# A nanobody against ribosome-binding factor A

Ribosome-binding factor A is a bacterial protein that helps the small ribosomal subunit mature. The site considered here takes in a helix near its N-terminus, part of its β-sheet with adjoining loops, and a helical stretch near its C-terminus.

Target sequence: MNQRNHRLSELIYREIGSIILTEMRDPRFKDLTITGVKLNDDLSYAKVYFTIPDHTKIKETAKALNHAQGFFRSKIGERIDIKYIPQIKFYFDESQQNADKIEQIFREIHSEKLNS

Starting nanobody: QVQLQESGGGLVQAGGSLRLSCAASGNTFNIIATGWYRQAPGKEREFVAGIISGGITKYADSVKGRFTISRDNAKNTVYLQMNSLKPEDTAVYYCAVLRRRGGSTTDRDSYWGQGTQVTVSS

A model of the two together, with the target as the first chain:
């Protein structure tokens, strides 16, 4: 990932999370977490990954998010100074189902020293 | 940055119950995991229980069936319900979170609370 791609994905990641938290009142999104953003090489397309605790609502939530993608693009255009707003598509993040990754997460937290 | 405030510790008789709370404030919308850890005097700090943003929970073998971790996203608070407490559960309990800062998978920070004392008397 080049520096421009990395910087834009970081900005989109933060702004999508903020928009969901502060501007969307849809109850389907109240427990949603954005887990990552991946841009293609020419920065025209962003895959936005999410997770929710109630897995019976994954399809419904993905549909609602993707139905609202024009709203997200409009709000990103207001917040980020970029020439072309990428197309946005939301995907459920299946990587958090991996037991080894779950174990690694809590080991990563644990490995940090307690600094008071 | 994230600030964590633990509460709910105290003195309880063996067999009793306590509920610990870990309230997060600040930039909290990117927290991907919250864990509880404990340290007894003279012992190494150990993992107790954790919950990830997708809702999956994990428990140390020593607490399975007795402790339950849960999350209230509206309050940005994670709870540890501790039932059937034993004297060996006596420790300082810490909550900690892993927060993702950006789009890169390596842009992650952890934050720790100050700890809350749990003492279980026989």

None of these binders has been made or assayed: structures and binding effects alike are computed. Residues are numbered sequentially along each chain, not by an antibody scheme, and CDR1, CDR2 and CDR3 are the nanobody's variable loops. Every replacement is in the binder, and each variant is compared with the working design, the best so far. Initially this is the starting nanobody, which cannot be placed reliably on the target.

## 1. Asn30→Lys, Ser53→Glu and Leu98→Ile

One residue changes in each CDR, and none of the originals has a known partner. The result is a predicted loss. The variant's position is also uncertain, so neither the new charges nor the altered branching can be blamed.

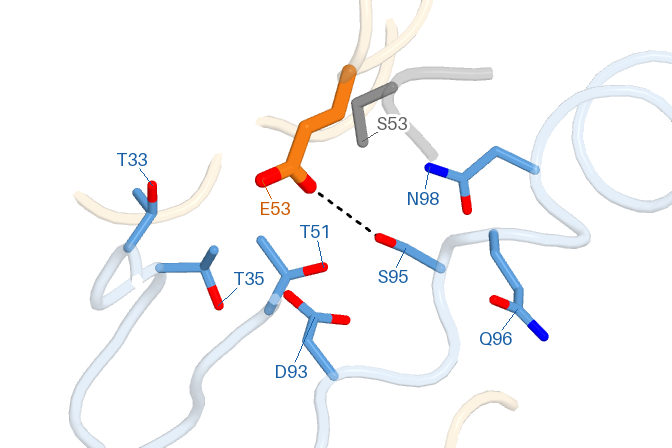
Ser53→Glu near target Thr33, Thr51 and Gln96, with the old side chain gray, the new one orange and target residues blue. In every panel, a dashed line is a polar contact in that particular model; a bond that most other predictions lack is treated as absent in the text.

## 2. Asp107→Glu

This replacement lengthens an acidic CDR3 side chain whose contacts are unknown. Predicted binding is essentially unchanged. With the charge preserved, the extra methylene does not settle the binder on the target.

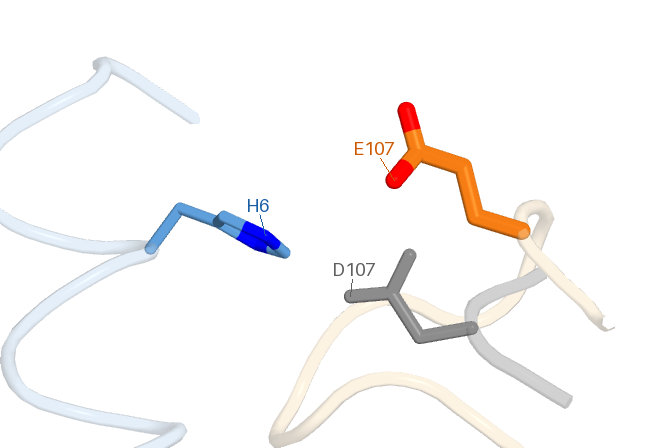
Asp107→Glu beside target His6.

## 3. Arg101→Gln

Arg101 in CDR3, with no assignable partner, becomes neutral and polar. The prediction hardly moves. Since neither design docks convincingly, little can be inferred about the value of this charge.

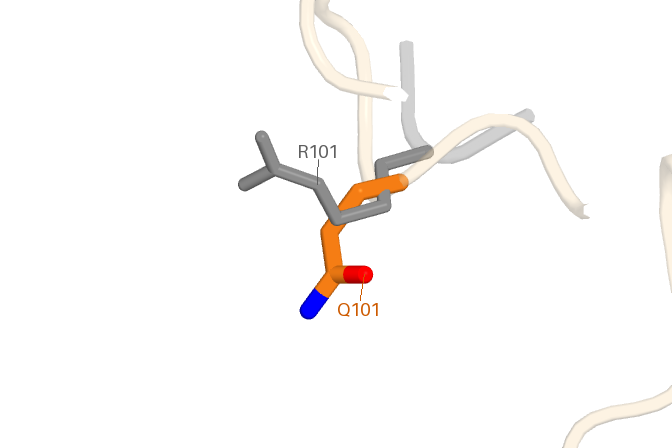
Arg101→Gln, with the old binder laid onto the new pose and no target residue close enough to draw.

## 4. Ser110→Thr

Threonine adds a methyl group to a CDR3 serine that has no established contacts. The replacement is predicted to be about neutral, and the complex remains ill defined.

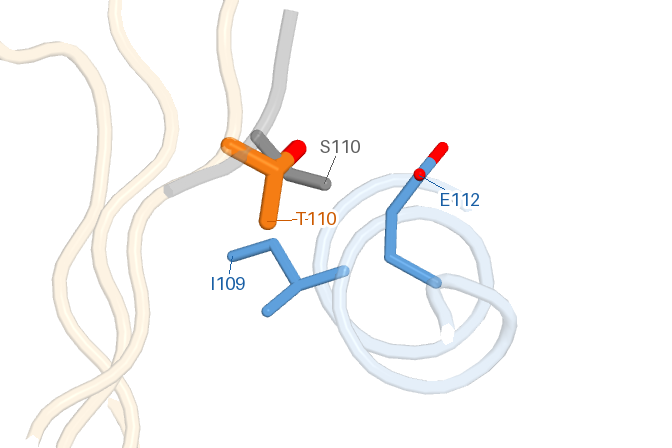
Ser110→Thr with target Ile109 and Glu112.

## 5. Gly35→Val

A branched side chain is introduced at the end of CDR1, where the glycine has no known contacts. This is predicted to diminish binding. Valine takes more room and restricts the backbone, but without a dependable pose the cause stays open.

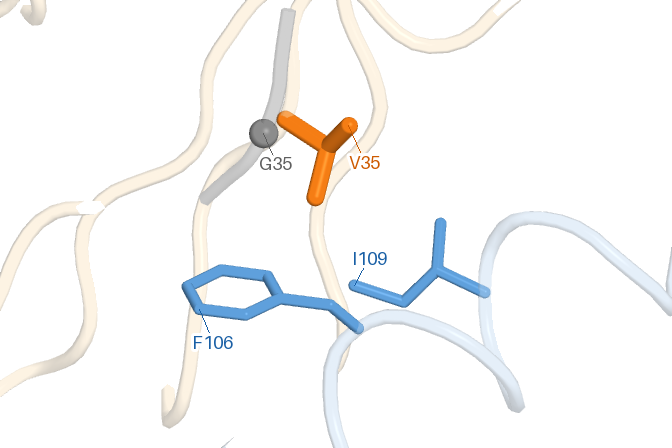
Gly35→Val with target Phe106 and Ile109.

## 6. Thr34→Val, Gly35→Lys and Arg100→Leu

CDR1 loses a hydroxyl and gains a charge, while CDR3 trades a charge for a hydrophobe. The old residues' partners are unknown. A predicted loss follows, again without a credible complex. Both variants that replace Gly35 fare worse, although here the other replacements could be responsible.

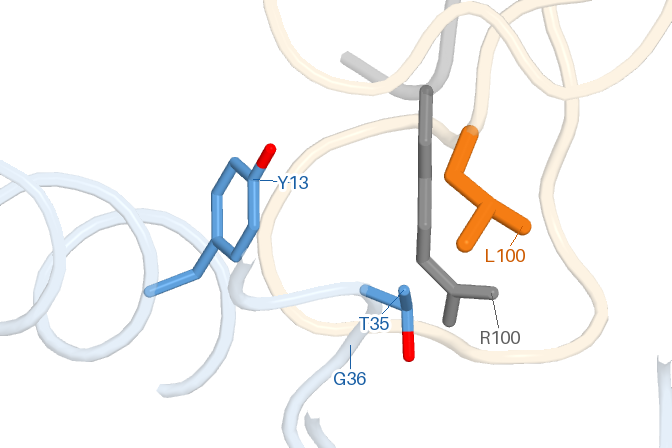
Arg100→Leu with target Tyr13, Thr35 and Gly36.

## 7. Ser53→Thr, Gly102→Glu and Ser110→Glu

A methyl group is added in CDR2 and two acids in CDR3, all at positions without defined contacts. Together they are predicted to diminish binding. The binder still has no clear placement, so contacts offer no explanation.

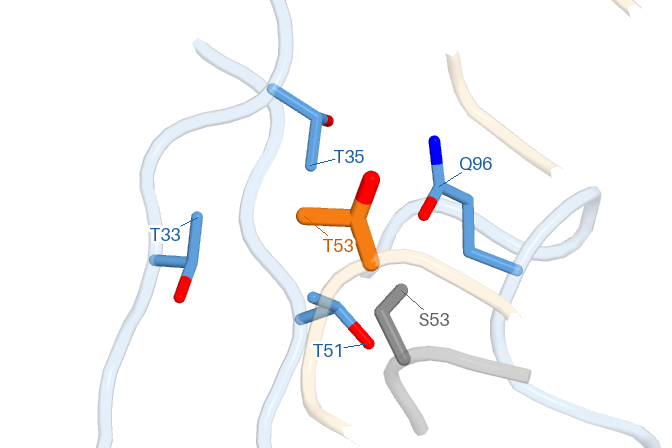
Ser53→Thr with target Thr33, Thr35, Thr51 and Gln96.

## 8. Gly103→Arg

A long, basic side chain replaces a CDR3 glycine with no identified partner. Predicted binding stays about level and the docking remains uncertain. The starting nanobody is still the working design.

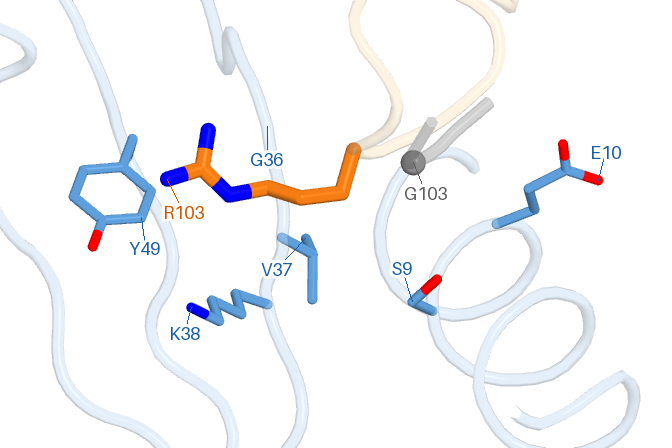
Gly103→Arg with target Ser9, Glu10, Lys38 and Tyr49.

## 9. Ile52→Val

Ile52 in CDR2, whose contacts are likewise unknown, is shortened by one carbon. The outcome is a large predicted gain, and this variant becomes the working design.

The binder now adopts a well-defined pose, with Val52 against target Gln96, Ile102 and Phe106. Valine keeps the hydrophobic, β-branched character of isoleucine in a smaller volume. It may fit this largely nonpolar patch closely enough for the surrounding loops to seat, though there is no reliable isoleucine complex for comparison.

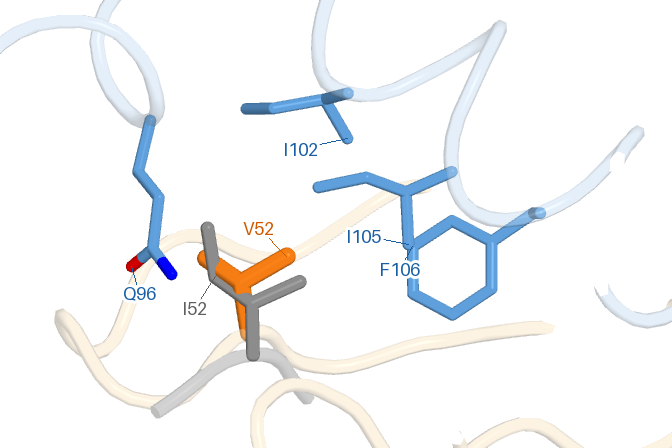
Ile52→Val with target Gln96, Ile102, Ile105 and Phe106.

## 10. Gly50→Leu and Gly55→Asp

In CDR2, Gly50 grazes target Phe106 and Gly55 grazes target Pro53. Replacing both is predicted to diminish binding sharply. The defined pose disappears. Leucine may crowd the phenylalanine, or aspartate may disturb the loop's turn, but their effects cannot be separated.

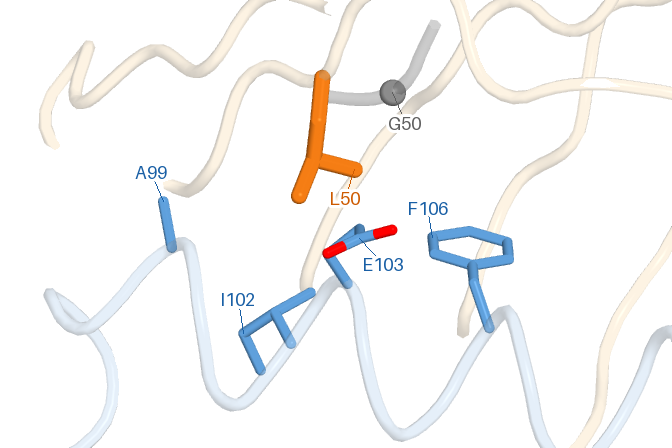
Gly50→Leu with target Ala99, Ile102, Glu103 and Phe106.

## 11. Val97→Ser and Gly102→Pro

Both replacements lie in CDR3, where Val97 brushes target Ile109 and Gly102 lies lightly against target Glu10 and Tyr13. The pair brings a large predicted loss.

Ser97 still brushes Ile109, and Pro102 packs against target Tyr13 and Gly36. Elsewhere, binder Asn30 reaches Tyr13, the backbone of binder Ser53 hydrogen-bonds to target Gln96, and binder Arg108 forms a salt bridge with target Glu112. However, binder Phe29 and Arg100 lose their packing on Tyr13, and Arg100 also its packing on target Thr35. Proline may reshape the loop and displace better contacts, or serine may weaken its base.

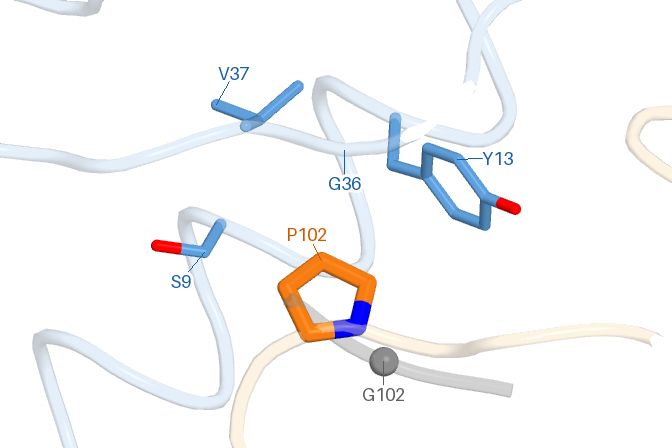
Gly102→Pro with target Ser9, Tyr13, Gly36 and Val37, the old binder laid onto the new pose.

## 12. Ser110→Thr

This replacement returns, now alongside Val52. Ser110 rests on target Ile109 and hydrogen-bonds to target Glu112 through its backbone and side chain. This time there is a predicted loss.

Thr110 packs against Ile109 and Glu112, but the hydrogen bonds are gone, perhaps because its methyl group shifts the local geometry. The neutral result in variant 4 may simply reflect the lack of a settled interface to disturb.

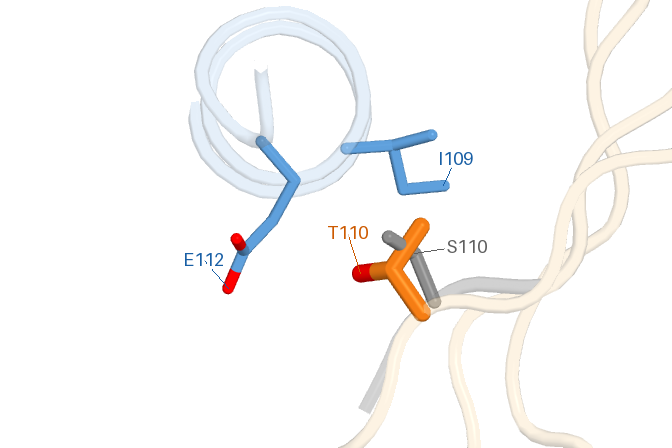
Ser110→Thr in the Val52 background, with target Ile109 and Glu112.

## 13. Arg100→Val and Thr105→Lys

In CDR3, Arg100 lies across target Tyr13, Thr35 and Gly36. Its backbone hydrogen-bonds to Tyr13 and its side chain to the backbone of Thr35. Thr105 makes no lasting contact. The two replacements are predicted to boost binding, and both enter the working design.

Val100 keeps the packing on Tyr13 and Thr35 without the hydrogen bonds. Lys105 reaches target Tyr49 and forms a salt bridge with target Asp93. Binder Asn30 also meets Tyr13, and binder Gly102 forms a backbone-to-backbone hydrogen bond with target Glu10. A compact hydrophobe may suffice beside the tyrosine ring while lysine adds electrostatic attraction, but neither can be credited alone.

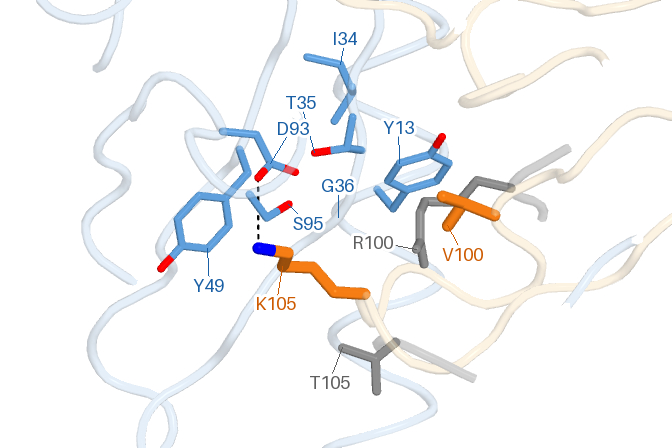
Arg100→Val and Thr105→Lys with target Tyr13, Thr35, Tyr49 and Asp93.

## 14. Gly54→Tyr

Gly54 in CDR2 hydrogen-bonds through its backbone to target His55 and Gln96. Putting tyrosine here causes a large predicted loss, and the binder can no longer be placed reliably. Glycine permits close approach and backbone angles that other residues disfavor, and the loop probably needs one or both.

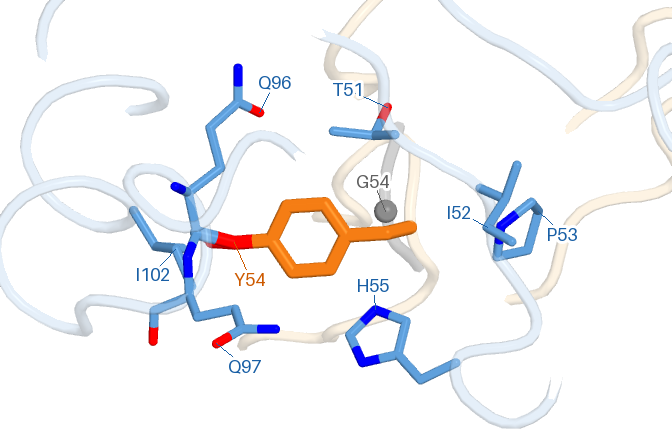
Gly54→Tyr with target Thr51, Pro53, His55 and Gln96.

## 15. Ile32→Leu, Ile56→Tyr and Lys105→Asp

Ile32 in CDR1 contacts target Thr35, and Ile56 in CDR2 contacts target Gln97 and Ile102. Lys105 in CDR3 lies on target Tyr49 and pairs with target Asp93. The combination yields a predicted gain, and all three replacements are carried forward.

Leu32 keeps Thr35 and also reaches target Ile105. Tyr56 retains the old contacts and extends to target His55 and Gln96, a mixed surface suited to a polar aromatic ring. Asp105 only skims target Lys38 and Glu108. The backbone of binder Thr28 gains a hydrogen bond to target Thr33, while the Asn30–Tyr13, Val100–Thr35 and Gly102–Glu10 contacts (binder residue first) lapse.

Broader packing by CDR1 and CDR2 plausibly outweighs these losses, although no replacement is isolated. The Lys105 salt bridge appears dispensable in this setting.

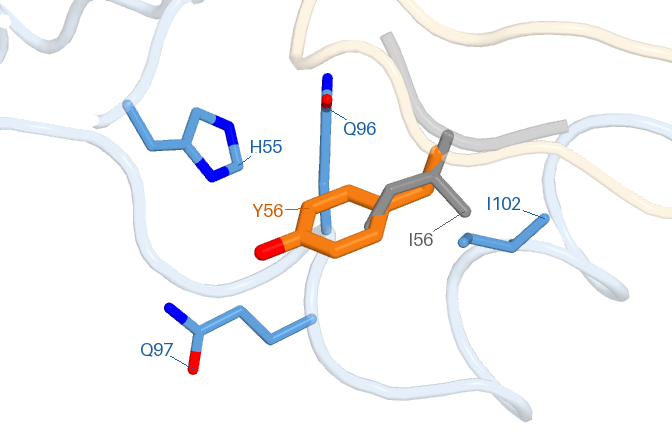
Ile56→Tyr with target His55, Gln96, Gln97 and Ile102.

## 16. Gly102→Leu

Gly102 in CDR3 makes only glancing contact with target Glu10 and Tyr13. Leucine in its place is predicted to diminish binding.

Leu102 packs on Glu10, a poor partner for a hydrophobe, and binder Thr28 loses its hydrogen bond to target Thr33. Glutamate and proline at this position also appeared in predicted losses, though with other replacements. The common thread may be a need for glycine's small size or flexibility.

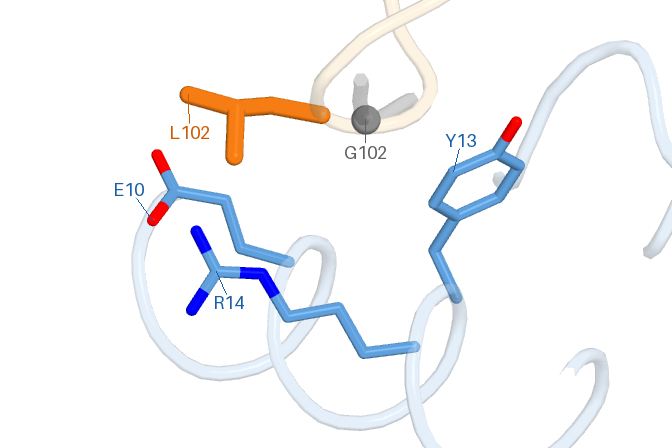
Gly102→Leu with target Glu10, Tyr13 and Arg14.

## 17. Ala33→Ile, Ile51→Leu and Gly54→Arg

Ala33 in CDR1 packs against target Phe106, which Ile51 in CDR2 only just reaches. The backbone of Gly54 hydrogen-bonds to target His55 and Gln96. Changing all three leads to a large predicted loss, with no trustworthy pose.

Replacing Gly54 was enough to do this in variant 14, making arginine a likely contributor. Crowding of Phe106 by Ile33 may add to it.

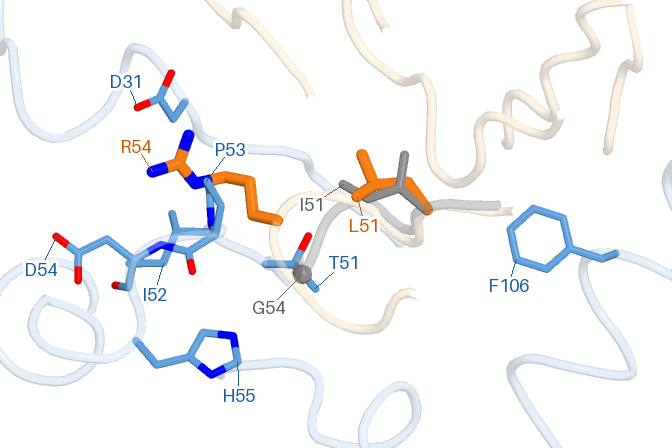
Gly54→Arg and Ile51→Leu with target Thr51, Pro53, His55 and Phe106, the variant laid onto the earlier design's pose.

## The resulting design

The best design overall is variant 15, which carries Ile32→Leu, Ile52→Val, Ile56→Tyr, Arg100→Val and Thr105→Asp relative to the start. It shows a large predicted gain over the starting nanobody and a confidently modelled interface.

Its sequence: QVQLQESGGGLVQAGGSLRLSCAASGNTFNILATGWYRQAPGKEREFVAGIVSGGYTKYADSVKGRFTISRDNAKNTVYLQMNSLKPEDTAVYYCAVLRVRGGSDTDRDSYWGQGTQVTVSS

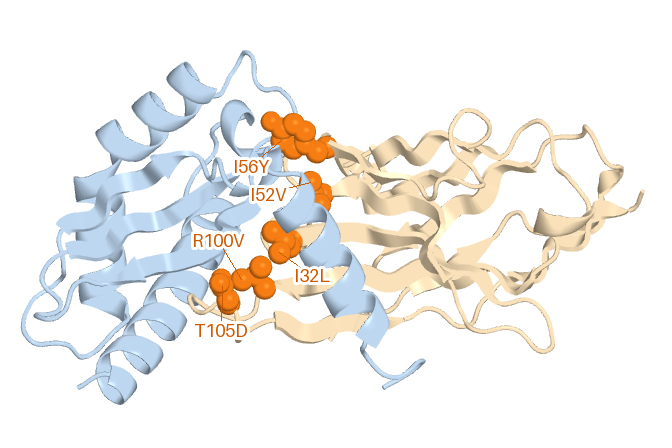
The whole final complex, with the target pale blue, the binder pale orange and side chains that differ from the start as orange spheres.

## What this target wants from a binder

The predictions favor close, mostly nonpolar packing on the target's C-terminal helix. Binder Val52, the only replacement to give a gain by itself, meets target Ile102 and Phe106, and binder Ala33 and Phe47 also lie against Phe106. Binder Tyr37, Leu98, Ser110 and Trp112 gather around target Ile109, so the framework shares the interface with the loops. Leucine at binder position 32 and tyrosine at 56 broaden the coverage, though their support comes from a combined variant.

On the target's N-terminal helix, the model favors hydrophobic partners: binder Phe29 covers target Tyr13, Gly17 and Leu21, and binder Val100 also rests on Tyr13. Hydrogen bonds align the loops, running from the backbones of binder Thr28 and Phe29 to target Thr33 and Ile34, from binder Ser53 to target Thr51 and Gln96, and from the backbone of binder Gly54 to target His55 and Gln96.

Charge preferences are less certain. Binder position 105 appears in predicted gains as both lysine and aspartate. Binder Arg108 pairs with target Glu108, yet sits near the like-charged target Lys101, as binder Asp107 does near target Glu10.

Above all, the predictions argue against added bulk where the binder is small. They favor valine over isoleucine at 52, serine over threonine at 110, and glycine at 54 and 102. Weaker evidence also favors keeping glycine at 35, 50 and 55.